Q: An arginine sits on a helix beside glutamate-rich strands in this target, an archaeal flavin reductase like domain-containing protein. The target sequence is: MIWEIIKRRDLYRSVLVSVRAPIIVLGQEEVRDNVGVVHWHMPASLEPVKYAISVRSDDSIKNMISRAGNFVVNFVGYEYRNHVLACENEDGLFVDIFEFLGFTKKNSIIIESPRIKEAKVFLECEVEQEFDSGDHTIFIGKVVGP

The starting antibody Fv is: VH: QVQLQESGPGLVAPSQSLSITCTVSGFSLTRYRMNWVRQPPGKGLEWLGMINQSGYTSYNSALKSRLSISKDNSKSQVFLKMNSLHTDDTARYYCAREDKLSLDYWGQGTTLTVSS VL: DIVLTQSPASLSASVGETVTITCRASGNINDDLAWYQQKQGKSPQLLVYYALLLEDGVPSRFSGSGSGTQYSLKINSLQPDDFGSYYCQHGTLTQLTFGGGTKLEIK

In silico complex, binder last:
């Protein structure tokens, strides 16, 4: 597991982060899914296994991760580069963000946030730390699955 | 059905330590974050720290060196410890359940007086 | 670290009046703001979460509004039971902070 996480970081410059969280739509609370591109990511601990991501503080996915307390890191292959480009700078508060992007949504094993079926590897993370770092927010998550 | 109740020593001398227990019912500590908040007489609310579902803790930076929060999920209890007390620590101490980044259930609080 | 500044610090009003209490954040908090009422001698009670949503059982004469760094709690047609202290609060997964409070007194 530890070596696989390090190896995946080296093979992937960007990852797709998926999250399920409440948002407010027309004065009502609704649970929605979102997917965002994260360029700044790294393994954060080998024992216990932790993963870190840095997201723009003004991206809607940041607020959703804060509310959910969990997220999935999806490692997709280069054949999905156009899907990744489509995610770039999207504020993806769509009714069905997975269908919009052309990805298949699947339930995660442990956490509520969904995963991308097409990902070669996915990490289910429970947030332990959240840091304001200027125009970005850093989340450190304990890897709880798979 | 959700209930929280704090219990503590009431009166403590300066330089000693505080230990307060929050006993909860109607929900599991494995599913909610728990927070400690204090209120000095006639003053506002001051957040002290939290413990999340997995046992990770975070503290008010001004008080961090003196605080320790722990829990026992099987006993439905959350513990606050504070060392090196001084008279400015006189306050009512609350435990509160967190949901949706807000505190939806509070205990009655327990008063701590630090006096020689 | 986010600092919340409430205004006014105290406010006098009569039954039937409408009042507005404000809370300013030192940075964007993305509607992650709650309002609490504390009657004298009692624990605080949650009124509003996510800046806009009323907690179950809270009368509809209470309403939250705002975005970004500026938020307000409005109380329409004040009732005798509405007098007490009000606090705003912001939270993340690891930190919480309260505003300094607003005392609402009967005129």
């Amino acid at each position: 597991m530890i070596w696989e996480i390090i190896k995946r970081r080296d093979l992937y410059r960007s990852v797709l982060v998926s999250v399920r969280a409440p948002i407010i739509v027309l004065g009502q609370e609704e649970v929605r899914d979102n997917v965002g591109v994260v360029h700044w990511h790294m393994p954060a601990s080998l024992e216990p296994v932790k993963y870190a991501i840095s997201v723009r503080s003004d991206d809607s996915i940041k607020n959703m991760i804060s509310r959910a307390g969990n997220f999935v890191v999806n490692f997709v292959g280069y054949e999905y580069r156009n899907h990744v480009l489509a995610c770039e700078n999207e504020d993806g508060l769509f009714v069905d963000i997975f269908e919009f992007l052309g990805f298949t949504k699947k339930n995660s094993i442990i956490i509520e946030s969904p995963r991308i079926k097409e990902a070669k590897v996915f990490l289910e993370c429970e947030v332990e730390q959240e840091f304001d770092s200027g125009d970005h927010t850093i989340f450190i998550g304990k890897v709880v699955g798979p | 059905q959700v209930q929280l109740q704090e219990s503590g020593p009431g009166l403590v001398a300066p330089s000693q330590s505080l230990s307060i227990t929050c006993t909860v019912s109607g929900f599991s500590l494995t599913r909610y974050r728990m927070n400690w908040v204090r209120q000095p007489p006639g003053k506002g609310l001051e957040w002290l720290g939290m413990i999340n579902q997995s046992g990770y803790t975070s503290y008010n930076s001004a008080l961090k060196s003196r605080l320790s929060i722990s829990k026992d999920n099987s006993k439905s209890q959350v513990f606050l410890k504070m060392n090196s007390l001084h008279t400015d620590d006189t306050a009512r101490y609350y435990c509160a359940r967190e949901d949706k980044l807000s505190l939806d259930y509070w205990g009655q609080g327990t008063t701590l007086t630090v006096s020689s | 670290d986010i600092v919340l500044t409430q205004s006014p610090a105290s406010l006098s009003a009569s039954v039937g009046e409408t009042v507005t209490i404000t809370c300013r954040a030192s940075g964007n908090i993305n509607d992650d703001l709650a309002w609490y009422q504390q009657k004298q001698g009692k624990s605080p009670q949650l009124l509003v979460y996510y800046a806009l949503l009323l907690e179950d059982g809270v009368p509809s004469r209470f309403s939250g509004s705002g975005s970004g760094t500026q938020y307000s709690l409005k109380i329409n047609s004040l009732q005798p039971d509405d007098f007490g202290s009000y606090y705003c609060q912001h939270g993340t997964l690891t930190q919480l902070t309260f505003g300094g409070g607003t005392k609402l007194e009967i005129k």

How do they meet?

A: Every structure and outcome here is predicted, and none is measured. Numbering runs sequentially along each chain; binder residues carry VH or VL, and the others are the target's. That arginine, Arg67, pairs with VL Asp32 and lies against VL Tyr50 and VH Leu101. VH Lys100 pairs with Glu29, while CDR-H2 and CDR-L3 follow the strand from Glu126 to Glu130. Each design is compared with its parent, the best so far.

Q: What does VH Y56F with VL Y50P do?

A: Predicted affinity is much lower, with no reliable pose. VH Tyr56 loses only a hydroxyl, but proline removes the VL ring covering Pro22, Ile24 and Arg67, probably the costlier mutation.

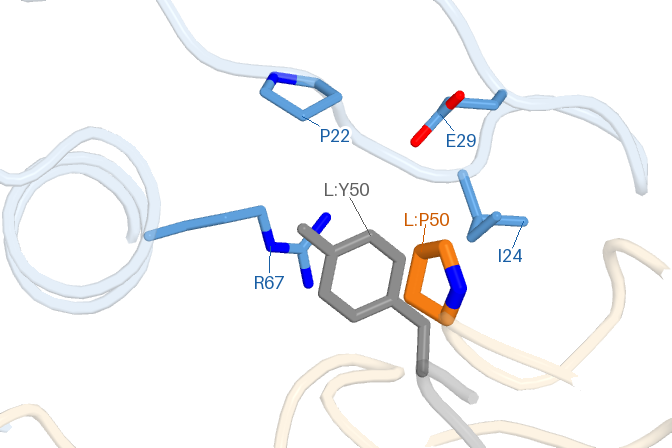
VL Y50P near target Pro22, Ile24 and Arg67, with the old side chain gray, the new orange and target residues blue. The close-ups each come from a single predicted structure, whose polar contacts are dashed; the text counts only contacts that most of the models share.

Q: And VH Q53P/E98M?

A: This design has higher predicted affinity and becomes the parent. Neither position holds a steady contact before or after, but VH Arg33 and VH Asn52 gain hydrogen bonds to the Val127 backbone. The mutations may act through loop shape.

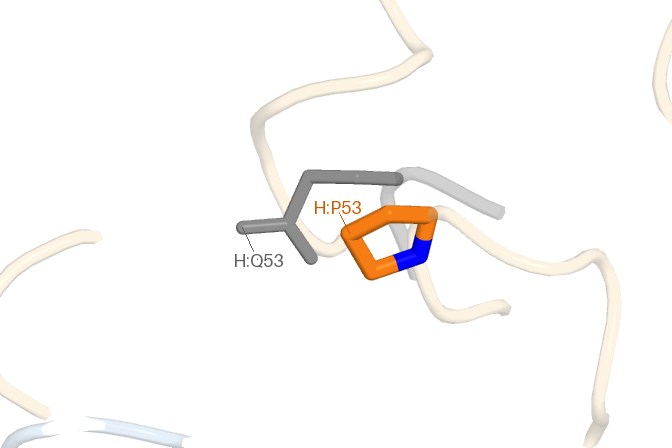
VH Q53P, with no target residue close enough to draw.

Q: What about VH Y56S with VL T92R?

A: Predicted affinity is about level, so the parent stays. Serine gives up the tyrosine's packing on Glu128 and Gln129. Where threonine only grazes Glu130, VL Arg92 forms salt bridges with Glu130 and Asp132, though near positive Lys62. Gains and losses may cancel.

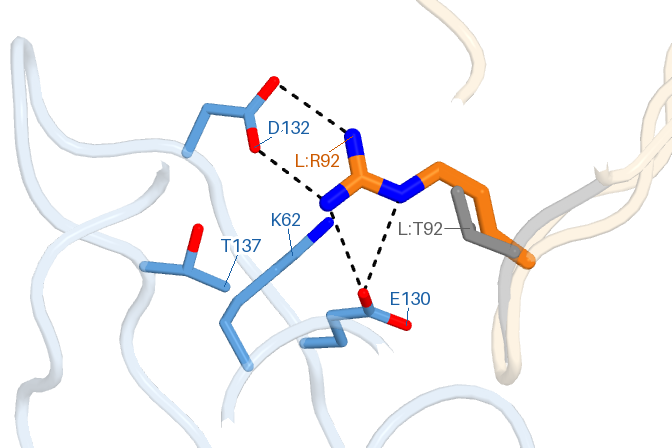
VL T92R beside target Lys62, Glu130 and Asp132.

Q: Suppose VL T92R comes with VH K100F?

A: Predicted affinity falls sharply, and the complex cannot be placed confidently. The previous design tolerates that arginine, so suspicion falls on phenylalanine, which cannot replace the lysine's salt bridge to Glu29.

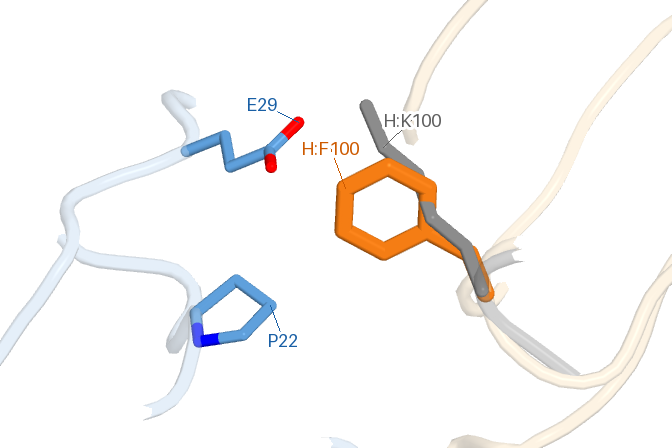
VH K100F laid onto the parent's pose, near target Pro22 and Glu29.

Q: How does VL L93A/T94S fare?

A: Predicted affinity is higher, and both mutations carry forward. Alanine keeps the leucine's contact with Val127 but leaves Ser66 and Gly69, serine only brushes Gln129, and both positions lose hydrogen bonds to Glu130. Meanwhile, VH Arg33 gains a hydrogen bond to the Gly69 backbone, and VH Asn52 one to Glu126. A slimmer CDR-L3 may let VH settle better.

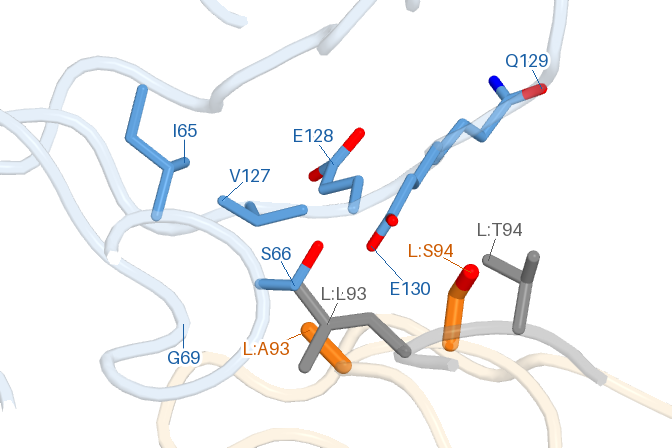
VL L93A/T94S among target Ser66, Gly69 and Val127 through Glu130.

Q: What follows from VH P53Q/L101G?

A: Much lower predicted affinity, without a dependable pose. In the parent, VH Pro53 rests on Glu126, and VH Leu101 on Ser66 and Arg67. The starting design accommodates the glutamine, so losing leucine's bulk against the helix is the likelier cause.

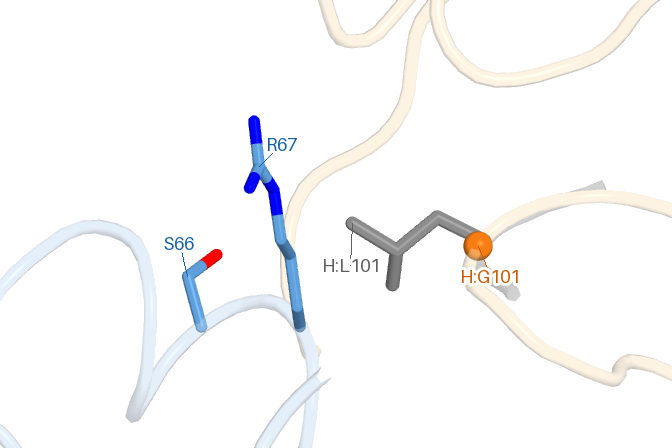
VH L101G beside target Ser66 and Arg67.

Q: And VH N52S with VL L52A?

A: Predicted affinity hardly moves, and the parent stays. Serine keeps the asparagine's hydrogen bond to Glu126 but not to the Val127 backbone. Alanine loses the leucine's packing on Ile24 and Gly27, which appears dispensable.

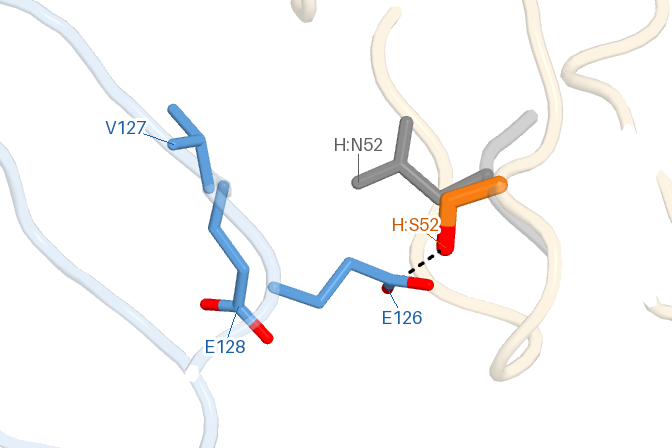
VH N52S near target Glu126, Val127 and Glu128.

Q: What happens with VH Y56N and VL D32Y?

A: Predicted affinity is far lower, and no convincing pose emerges. The design removes both the ring on Glu128 and Gln129 and the aspartate that engages Arg67 and Asn63. A bulky, neutral tyrosine plausibly suits that positive spot poorly.

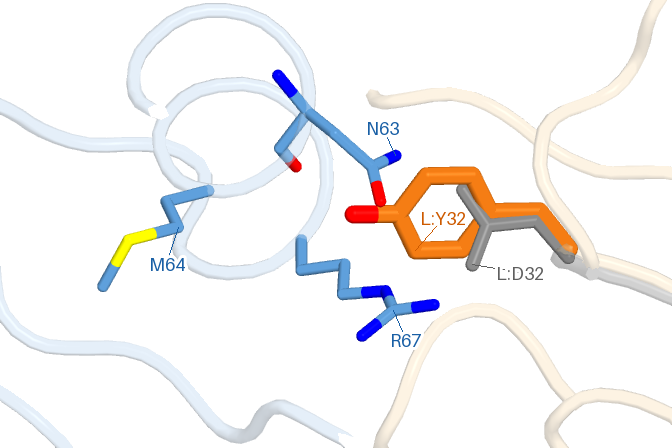
VL D32Y overlaid on the parent's pose, near target Asn63 and Arg67.

Q: How about VH K100H with VL Y50V?

A: The pair lowers predicted affinity greatly. Histidine touches Pro22 but lacks the lysine's salt bridge to Glu29. Valine retains Ile24 without reaching Pro22 or Arg67 as tyrosine does. Lost charge and lost aromatic surface could both contribute.

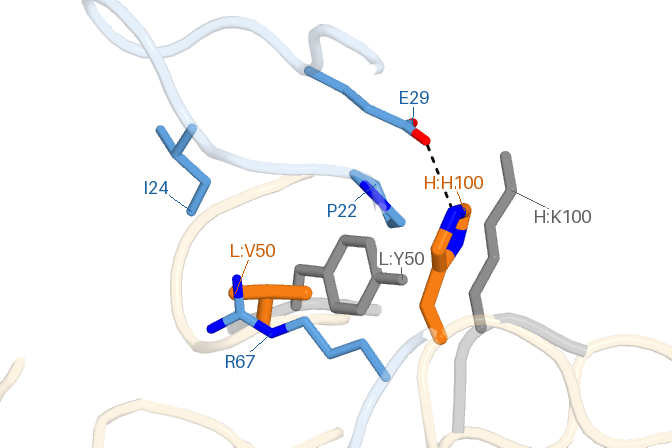
VL Y50V and VH K100H around target Pro22, Ile24, Glu29 and Arg67.

Q: What of VH S54D with VL A93L?

A: Predicted affinity is essentially unchanged, so neither is kept. Aspartate loses the serine's hydrogen bonds to Glu126 and sits near negative Glu128. Leucine recovers Ser66, Gly69 and a backbone hydrogen bond to Glu130, perhaps compensating, although VH Arg33 releases Gly69.

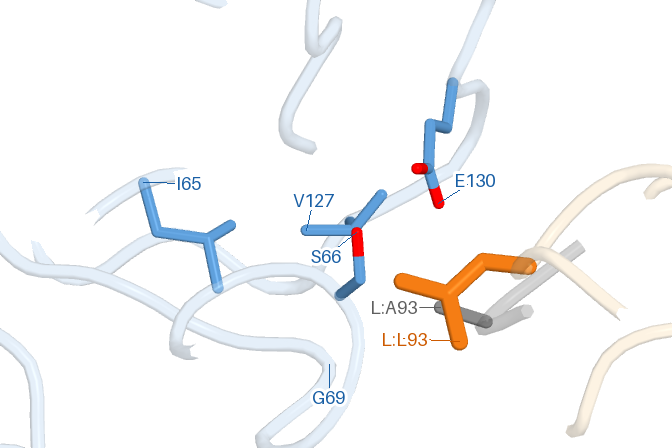
VL A93L beside target Ser66, Gly69, Val127 and Glu130.

Q: And VH Y56K with VL L53R?

A: Predicted affinity drops steeply, leaving the pose uncertain. The parent's tyrosine lies on Glu128 and Gln129, and its leucine on Glu29. Positive charge might seem to suit those glutamates, but packing against their carbon chains may matter more.

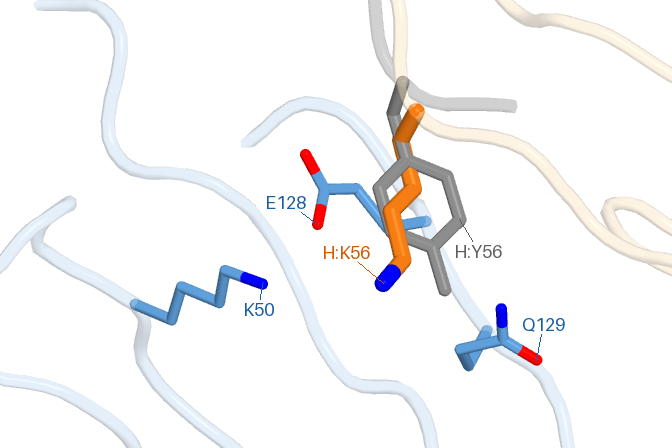
VH Y56K near target Lys50, Glu128 and Gln129.

Q: What does VH L101E do alongside VL D32Q/S94Y?

A: Predicted affinity is much lower, with no trustworthy pose. Arg67 loses both a hydrophobic neighbor and its aspartate partner, while tyrosine may crowd the strand that serine only skims. These effects cannot be separated.

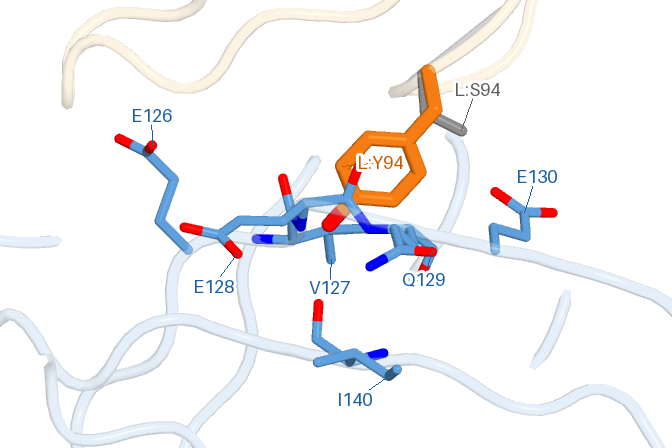
VL S94Y placed on the parent's pose, beside target Glu126 through Glu130.

Q: How does VH D99K with VL L96I compare?

A: It comes out far lower in predicted affinity. Neither position steadily touches the target before or after. VH Lys100 switches from Glu29 to Glu112 and VH Arg33 loses Gly69, but the contacts do not clearly explain so large a drop.

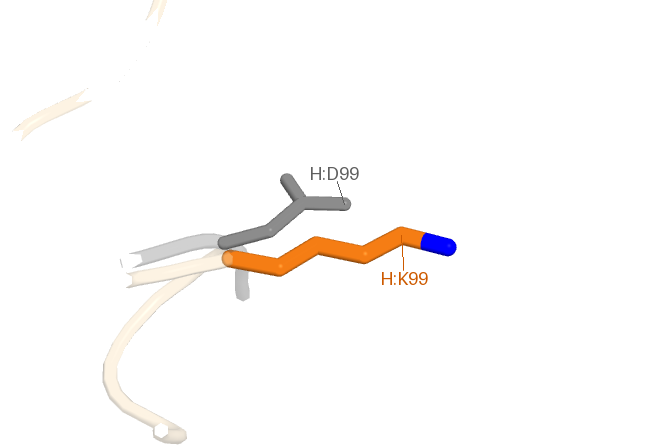
VH D99K, with no target residue near enough to show.

Q: What about VH P53N/Y56F with VL A93S?

A: Predicted affinity is lower. Asparagine scarcely reaches Glu126, where proline packs, and VH Asn52 loses its hydrogen bond there. Phenylalanine keeps the ring contacts but cannot hydrogen-bond to Gln129. Serine adds hydrogen bonds to Glu130, apparently without making up the difference.

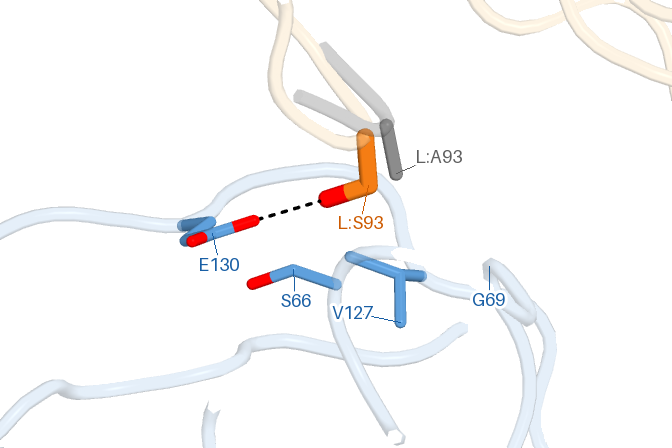
VL A93S near target Ser66, Gly69, Val127 and Glu130.

Q: And VH N52R with VL L52R?

A: This gives much lower predicted affinity. VH Arg52 reaches the strand backbone but forms no salt bridge to replace the asparagine's hydrogen bond to Glu126. VH Arg33 loses its bonds to Gly69 and Val127, suggesting crowding. VL Arg52 gives up Ile24 and Gly27.

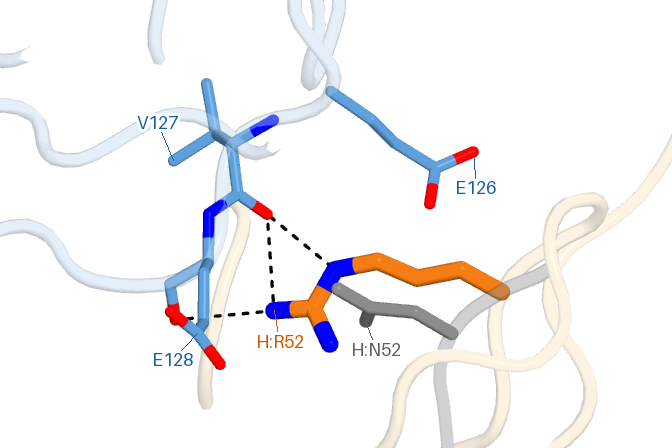
VH N52R beside target Glu126, Val127 and Glu128.

Q: What comes of VH S102I with VL T92R/Q95R?

A: Predicted affinity is higher, making this the parent. VL Arg92 keeps the threonine's packing on Glu130 and adds salt bridges to Glu130 and Asp132, despite nearby Lys62. The other mutated positions make no steady contact before or after. VH Lys100 again trades Glu29 for Glu112, so that switch need not be harmful. The new charge pairs plausibly help, but no mutation is isolated.

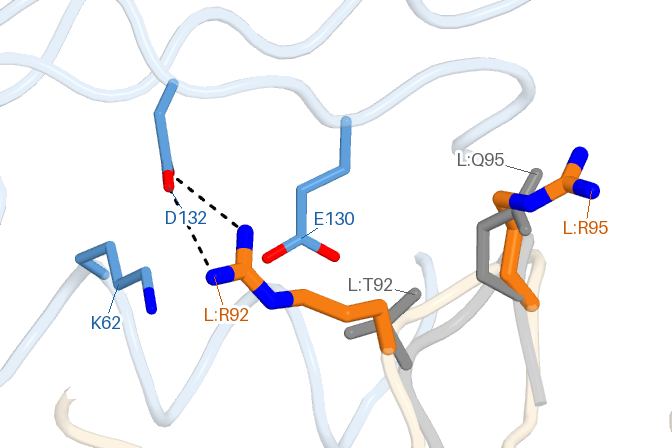
VL T92R/Q95R with target Lys62, Glu130 and Asp132.

Q: And VH S54Y/Y56H?

A: Predicted affinity stays about the same, and the parent is retained. Tyrosine exchanges the serine's hydrogen bonds to Glu126 for packing on Glu126 and Val144. Histidine keeps a ring on Glu128 and adds a hydrogen bond. The trade looks even.

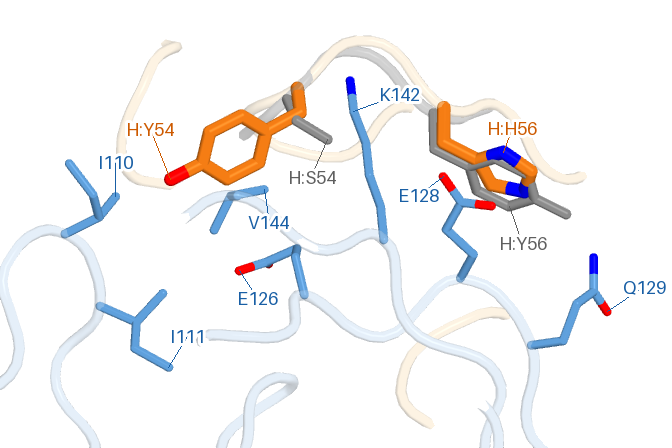
VH S54Y/Y56H near target Glu126, Glu128 and Val144.

Q: Which design is best overall?

A: The one carrying VH Q53P/E98M/S102I and VL T92R/L93A/T94S/Q95R, with a confident modelled interface and far higher predicted affinity than the start. Its sequence is: VH: QVQLQESGPGLVAPSQSLSITCTVSGFSLTRYRMNWVRQPPGKGLEWLGMINPSGYTSYNSALKSRLSISKDNSKSQVFLKMNSLHTDDTARYYCARMDKLILDYWGQGTTLTVSS VL: DIVLTQSPASLSASVGETVTITCRASGNINDDLAWYQQKQGKSPQLLVYYALLLEDGVPSRFSGSGSGTQYSLKINSLQPDDFGSYYCQHGRASRLTFGGGTKLEIK

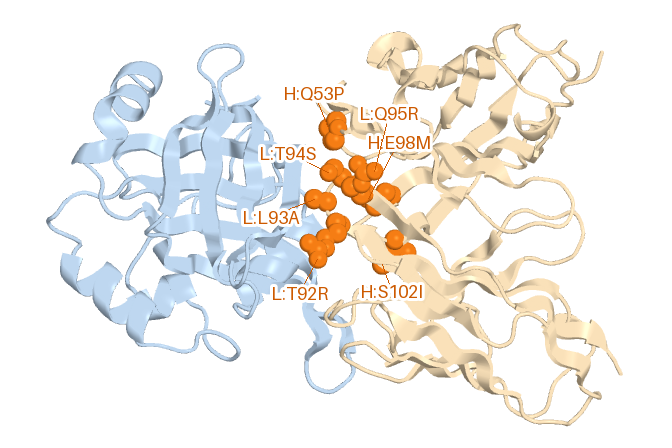
The final complex, with the target pale blue, the binder pale orange and side chains that differ from the start as orange spheres.

Q: What does this target want from a binder?

A: The predictions favor surrounding Arg67 with an acid at VL 32, an aromatic ring at VL 50 and a hydrophobic side chain at VH 101. They favor positive charge where it reaches acidic partners: VH Lys100 with Glu29 or Glu112, and VL Arg92 with Glu130 and Asp132. Along the Glu126 strand, they lean toward a compact polar residue at VH 52, proline at VH 53 and small residues at VL 93 and 94, with more latitude at VH 54 and 56.

Because mutations come in groups, these preferences are inferences. They argue against stripping the contacts around Arg67, replacing VH Lys100 with a ring, or assuming that positive charge helps everywhere: designs adding it at VH 52, 56 or 99, or VL 52 or 53, all have much lower predicted affinity.